Biochemist: The target is an HPr family phosphocarrier protein from Lentisphaerota: MASSKVRVRNPKGIHVRPAGLIVSSIKDYEGKVEVVGREGKRASLQSVLSLLSLGLAEGDEVTVEVDGPDAEKVCEELSELFARHFDFPQQ

The starting nanobody, numbered sequentially rather than by an antibody scheme, is: QVQLVESGGGLVQPGGSLRLSCAASGIIFSEYFVGWYRQAPGKQRELVARSAITGLTLYADSVKGRFTISRDNDKSTVYLQMNSLKPEDTAVYYCNIEGVNDWGEVEDESWGQGTQVTVSS

Predicted complex (target, then binder):
């Protein structure tokens, strides 16, 4: 089990497009991946709808939890995605 | 038309190294998931390494630490560096690309014709 805490930095939050990119990045991953948002609300990263249900906005803190092969690396790389700027500043 | 051309396969001794290349044409490479799969005789095709559009990489447990996927979007090419090769790595290696929609579902997929890798004394 690996865990990492990061802050969402995308100006429009984790909307459909970044959510789809994050979920598809682990499509073939044989482990369990969950994220924890505000008030302890949990979502599975196997589902775009589950991730969207968290309503993650810019500045929100998320905890990424990975249980599976290479969990530490996958957790670190996923955490970077939640902190990534998917929307360019001039949009 | 999308075209994928693999190269770099061949015969190598155990412990040796090979670098596979897959050159793509007809697509905007940076918009695709890219990967390497392999199929040994009598076995199902299996994932070896995958590079997401996001840059996240996944590896099969059997090759982790020995194989490295990388991509060069400017040259529309994906590479597989294979080190410490074992007889069990003998297979036809296939290049794969996947395009996804906004919901992360695969909607466009292409395969190369394969390149043989043989690891034998």
């Amino acid at each position: 089990m690996a865990s990492s805490k990061v802050r969402v930095r995308n100006p429009k939050g984790i909307h459909v497009r970044p959510a789809g990119l994050i979920v598809s990045s682990i499509k073939d991953y044989e482990g369990k991946v969950e994220v924890v948002g505000r008030e302890g609300k949990r979502a599975s990263l196997q589902s775009v709808l589950s991730l969207l249900s968290l309503g993650l906005a810019e500045g929100d803190e998320v905890t990424v939890e990975v249980d599976g092969p290479d969990a530490e690396k996958v957790c670190e790389e996923l955490s970077e995605l939640f902190a990534r700027h998917f929307d360019f500043p001039q949009q | 038309q999308v075209q994928l051309v693999e190269s770099g396969g061949g015969l190598v001794q155990p412990g040796g190294s090979l670098r596979l290349s897959c050159a793509a044409s007809g697509i905007i490479f940076s918009e695709y998931f890219v990967g390497w799969y392999r199929q040994a005789p009598g076995k199902q095709r299996e994932l070896v390494a995958r590079s997401a559009i996001t840059g996240l990489t996944l590896y099969a447990d059997s090759v982790k630490g020995r194989f490295t996927i990388s991509r060069d979007n400017d040259k529309s090419t994906v590479y597989l560096q294979m080190n410490s090769l074992k007889p069990e790595d003998t297979a036809v290696y296939y290049c794969n690309i996947e395009g996804v929609n906004d919901w992360g579902e695969v909607e466009d997929e292409s395969w190369g014709q394969g390149t043989q890798v043989t690891v034998s004394s």

Structural biologist: Every structure and every effect on binding here is a computational prediction, not a measurement.

Biochemist: The first candidate changes E to V at position 107 and D to Y at position 108, in CDR3. Neither original residue keeps a steady hold on the target. What happens?

Structural biologist: The pair is predicted to boost binding and becomes the parent for further mutations. Neither new residue makes steady contact, though binder I53 now meets target L21. The contacts offer no direct explanation.

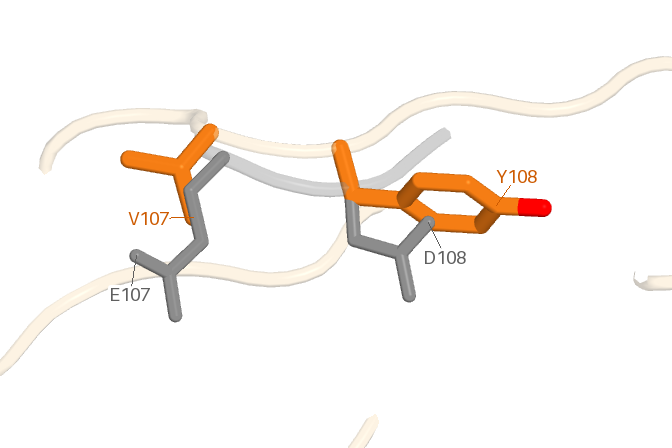
E to V at position 107 and D to Y at position 108, with old side chains gray, new ones orange and no target residues (blue in other close-ups) within range. Only one of the repeated predictions is pictured each time, with dashes for its possible hydrogen bonds; the text goes by what most predictions agree on, which may be fewer bonds.

Biochemist: In CDR2, binder L58 rests against target I26 and Y29. What about L to Y at position 58?

Structural biologist: The modelled interface deteriorates sharply. The tyrosine lies against target D28 instead, and binder R50 and T57 each lose a hydrogen bond. The ring probably fits poorly where leucine sat.

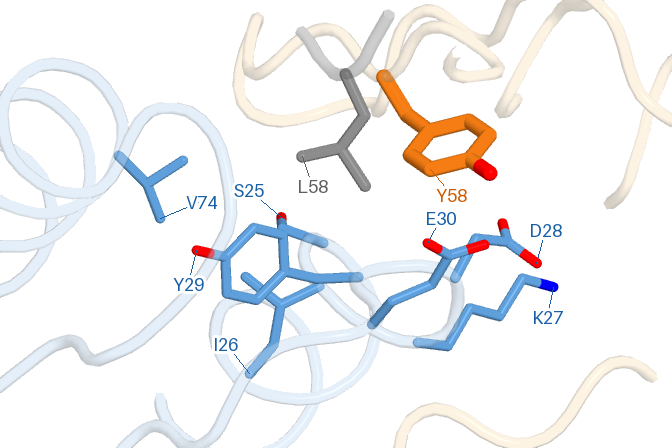
L to Y at position 58, near target I26, D28 and Y29.

Biochemist: Suppose we combine L to P at position 58 with D to V at position 102, whose CDR3 aspartate forms a salt bridge with target R17?

Structural biologist: That is computed to be highly unfavorable, and no reliable binding arrangement emerges. Proline may distort CDR2 and valine cannot form the salt bridge, but their effects aren't separable.

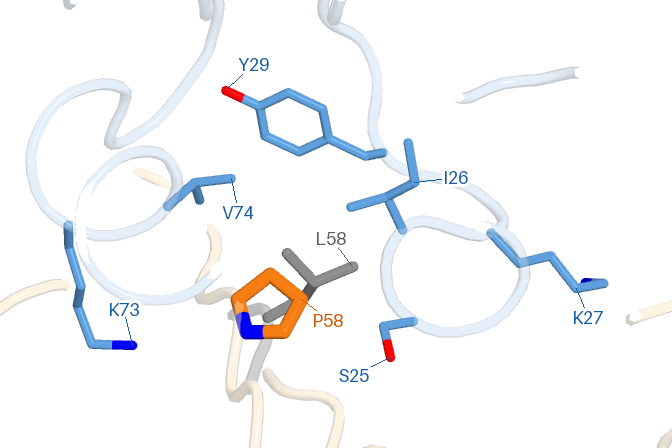
L to P at position 58, near target I26 and Y29.

Biochemist: How about F to S at position 33 with G to A at position 99? Binder F33, in CDR1, covers target S24 and S25, while G99 in CDR3 has no stable contact.

Structural biologist: The modelled interface improves, and both mutations carry forward. Neither new residue steadily touches the target. Removing a bulky ring beside polar serines might help, as might stiffening CDR3 with alanine.

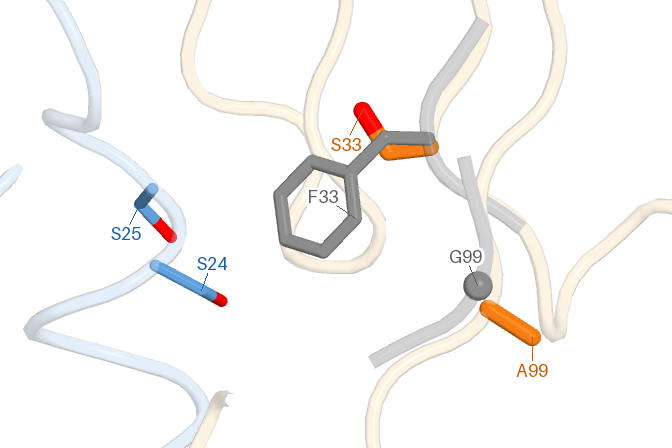
F to S at position 33 and G to A at position 99, with target S24 and S25.

Biochemist: With that binder serine making no steady contact, what does S to H at position 33 do?

Structural biologist: It is computed to be favorable, giving a new parent. The histidine rests on target S24 and hydrogen-bonds to it, while binder E98 settles against target K27. Histidine seems to supply both the reach serine lacks and the polarity phenylalanine lacks.

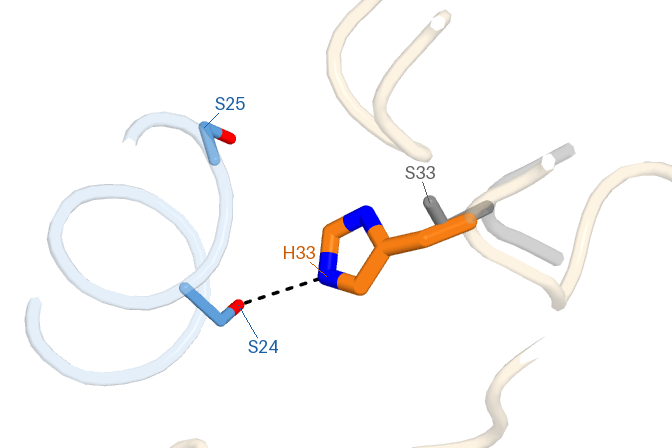
S to H at position 33, beside target S24 and S25.

Biochemist: Next come L to P at position 56 and D to S at position 102. Binder L56, in CDR2, nestles among target S25, I26, E77 and L78, and binder D102 leans on target R17.

Structural biologist: Together they are predicted to diminish binding greatly. Proline touches target V74, E77 and L78, and serine only grazes the R17 area. Binder T54 loses its hydrogen bond to target S25, suggesting a disturbed CDR2, though either mutation could contribute.

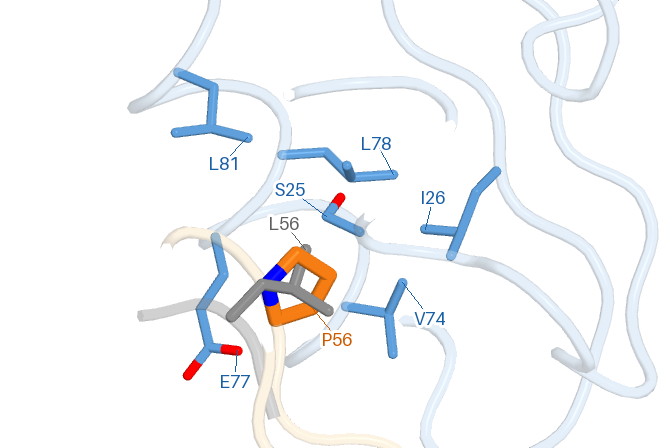
L to P at position 56, among target S25, I26, E77 and L78.

Biochemist: And L to K at position 56 with R to F at position 50? Binder R50, also in CDR2, hydrogen-bonds to the backbone of target S24 and S25.

Structural biologist: The modelled interface deteriorates severely, leaving the nanobody's placement uncertain. Plausibly, losing arginine's hydrogen bonds and putting a charge in leucine's site are both costly.

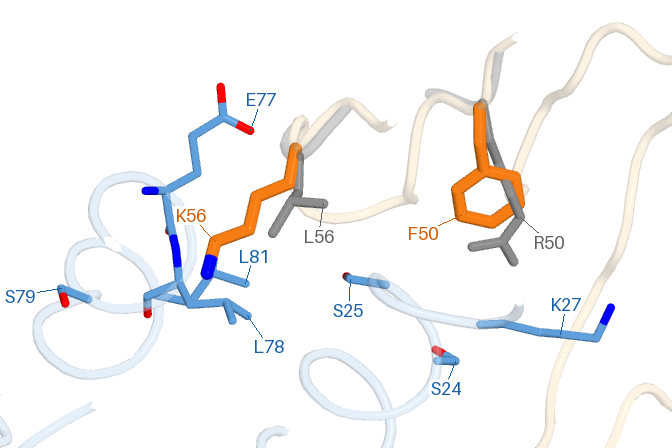
L to K at position 56 and R to F at position 50, overlaid on the parent's pose near target S24, S25 and E77.

Biochemist: What of L to I at position 56 plus G to K at position 104, a CDR3 glycine that skims target G20 and S24?

Structural biologist: This candidate is computed to be strongly unfavorable. Isoleucine trades target I26 for L81. Lysine reaches target V48, while binder W103 loses target V48, L49 and L52. Dislodging that tryptophan from its hydrophobic patch is a likely cost, but neither mutation is isolated.

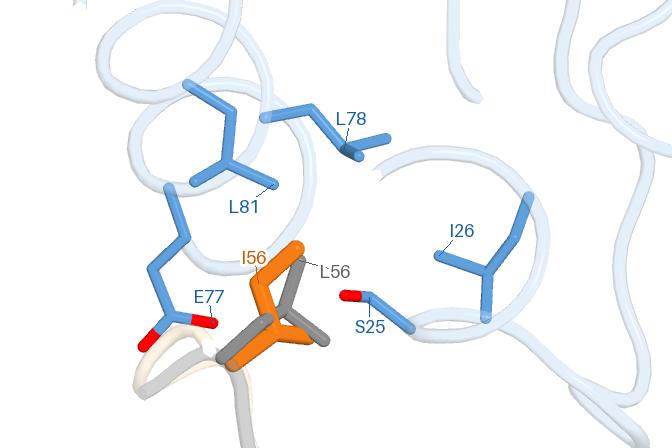
L to I at position 56, near target I26, L78 and L81.

Biochemist: Take A to G at position 52 and L to R at position 58. These CDR2 residues touch the target at S25 and at I26 and Y29, respectively.

Structural biologist: Predicted binding diminishes steeply. Arginine keeps leucine's partners and adds hydrogen bonds to the backbone of target K27 and D28, but glycine loses S25, and binder Y37 loses its bond to target D28. The new bonds apparently cannot compensate.

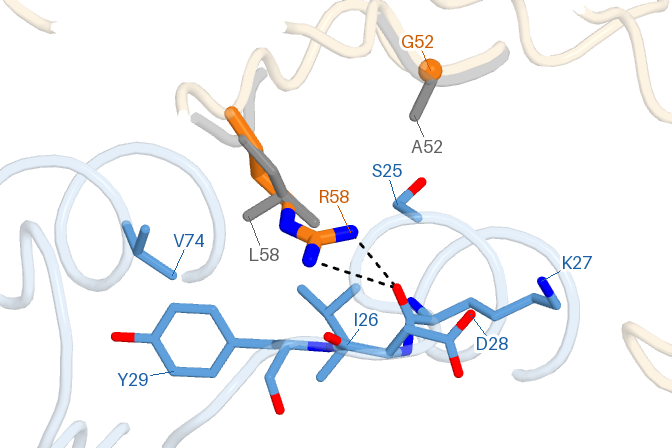
L to R at position 58 and A to G at position 52, along target S25 through Y29.

Biochemist: What does L to R at position 56 do alone, given that target E77 is among leucine's neighbors?

Structural biologist: It is predicted to diminish binding substantially. Arginine forms a salt bridge with E77 but loses target L78, and binder R50 and T54 lose hydrogen bonds to target S25. A snug nonpolar fit seems to matter more here than charge pairing.

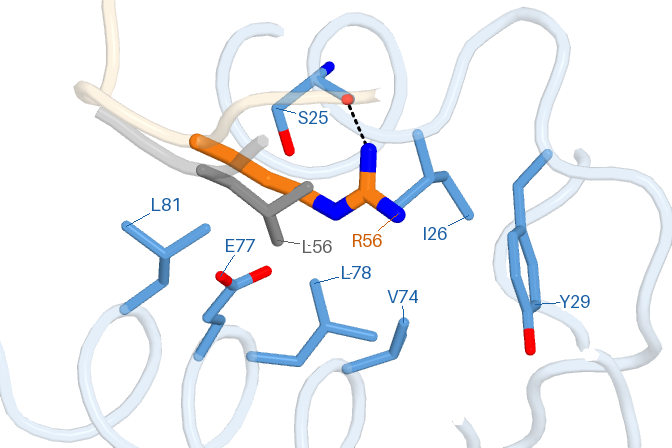
L to R at position 56, near target S25, E77 and L78.

Biochemist: And D to E at position 102, where the aspartate lies against target R17?

Structural biologist: Predicted binding is essentially unchanged, so the parent stays. Glutamate merely brushes target V16, R17 and G20, suggesting that close packing there adds little.

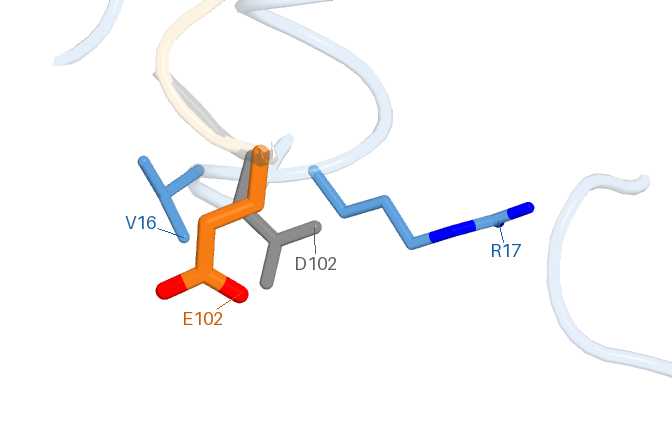
D to E at position 102, beside target V16 and R17.

Biochemist: Binder V107 has no lasting target contact. What about reverting it, V to E at position 107?

Structural biologist: The reversion is computed to be about neutral, and the parent keeps valine. Glutamate finds no steady partner either. This hints that binder Y108 mattered more in the first candidate, although the background has since changed.

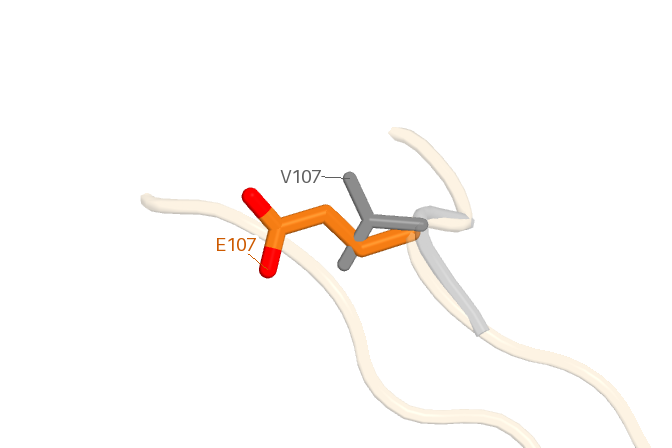
V to E at position 107, with no target residue close enough to show.

Biochemist: In CDR3, binder V100 lightly touches target S24. How does V to A at position 100 fare?

Structural biologist: The modelled interface deteriorates. Alanine still grazes S24, but binder I53 loses target L21, and binder E98 sits near the like-charged target D28. Valine may help support the loop's shape.

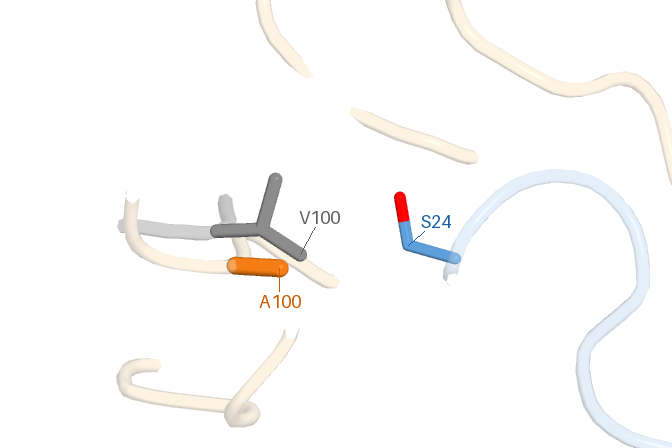
V to A at position 100, beside target S24.

Biochemist: Consider Y to D at position 59 with G to T at position 104. The CDR2 tyrosine rests on target K73, and the glycine skims target G20 and S24.

Structural biologist: The combination is computed to be unfavorable. Threonine fits against target G20, V23 and S24, but aspartate gives up K73 and lies near target D70. Repulsion between those acids could outweigh the added packing.

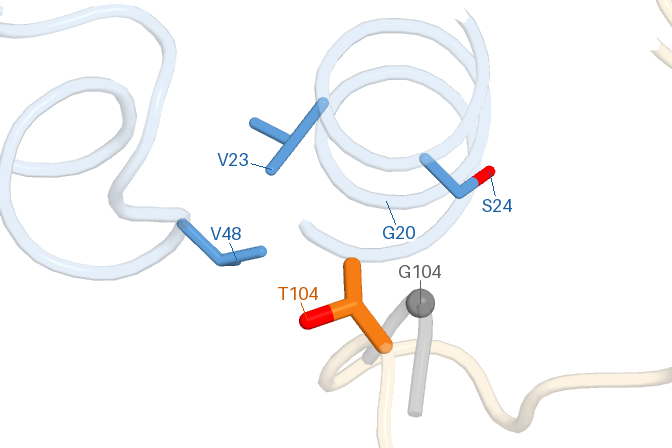
G to T at position 104, near target G20, V23 and S24.

Biochemist: What about L to Y at position 56, in the site lined by target S25, I26, E77 and L78?

Structural biologist: The modelled interface deteriorates markedly. Tyrosine touches the same residues, yet binder T57 loses hydrogen bonds to target K73 and E77, and binder Y37 loses its bond to target D28. The larger ring probably pushes neighboring contacts out of alignment.

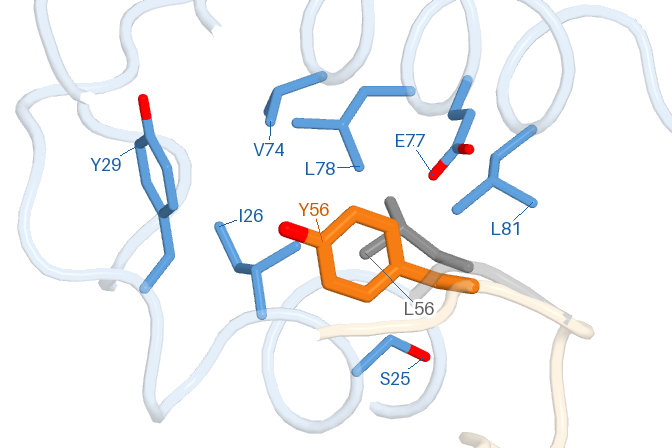
L to Y at position 56, among target S25, I26, E77 and L78.

Biochemist: Now A to V at position 52 and E to R at position 98. The alanine contacts target S25, and the CDR3 glutamate forms a salt bridge with target K27.

Structural biologist: They are computed to be very unfavorable. Valine retains S25 and arginine pairs with target D28 instead of K27, while binder L56 and L58 both lose target I26. Either added bulk or reversed charge might shift CDR2.

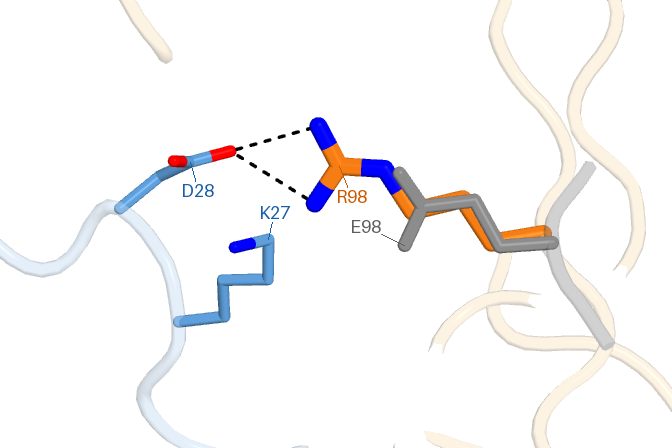
E to R at position 98, beside target K27 and D28.

Biochemist: And V to Y at position 100 with D to Y at position 102, where valine brushes target S24 and aspartate meets target R17?

Structural biologist: These are predicted to diminish binding. Binder Y100 lies against target S24 and K27, and binder Y102 against target V16 and R17. However, binder I53 and E98 lose their packing with target L21 and K27, so the rings may gain contacts at their neighbors' expense.

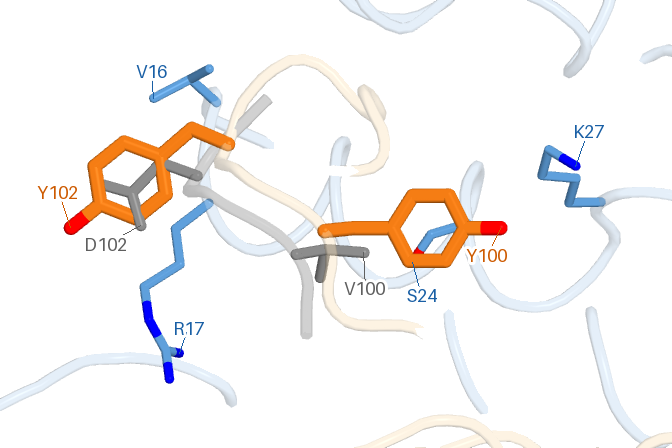
V to Y at position 100 and D to Y at position 102, with target V16, R17, S24 and K27.

Biochemist: Which design comes out best?

Structural biologist: The parent carrying H33, A99, V107 and Y108, which has a confidently modelled interface and is predicted to bind far better than the start: QVQLVESGGGLVQPGGSLRLSCAASGIIFSEYHVGWYRQAPGKQRELVARSAITGLTLYADSVKGRFTISRDNDKSTVYLQMNSLKPEDTAVYYCNIEAVNDWGEVVYESWGQGTQVTVSS

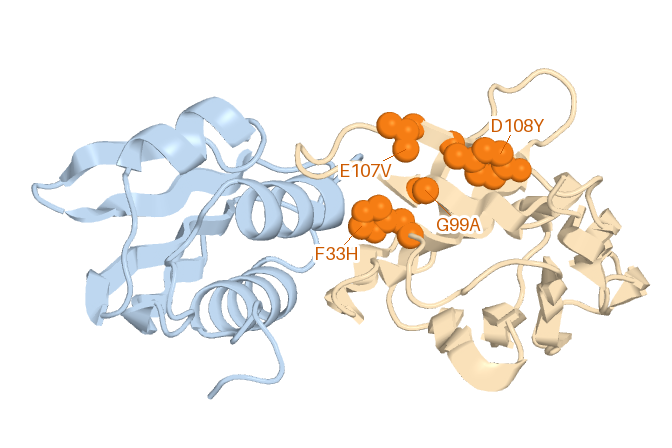
The final complex, with the target pale blue, the binder pale orange and side chains that differ from the start as orange spheres.

Biochemist: So what does this target want from a binder?

Structural biologist: The predictions favor a closely fitted CDR2, with leucines at positions 56 and 58 against target I26, Y29 and L78, and alanine at position 52. Around them, binder R50, T54 and T57 supply hydrogen bonds to target S24, S25, K73, E77 and R84. In CDR1 they favor a polar ring, H33, reaching target S24.

In CDR3, the preferred design keeps acidic E98 against target K27 and aromatic W103 on target V16, V48, L49 and L52, with valine at position 100 and glycine at position 104. Binder position 102 accepts either acid, and position 107 either valine or glutamate.

The predictions argue against proline, charges or larger rings in place of the two leucines and, less certainly because the mutations come in pairs, against an acid at position 59 or a base at position 98. New contacts tend not to pay when they displace existing ones.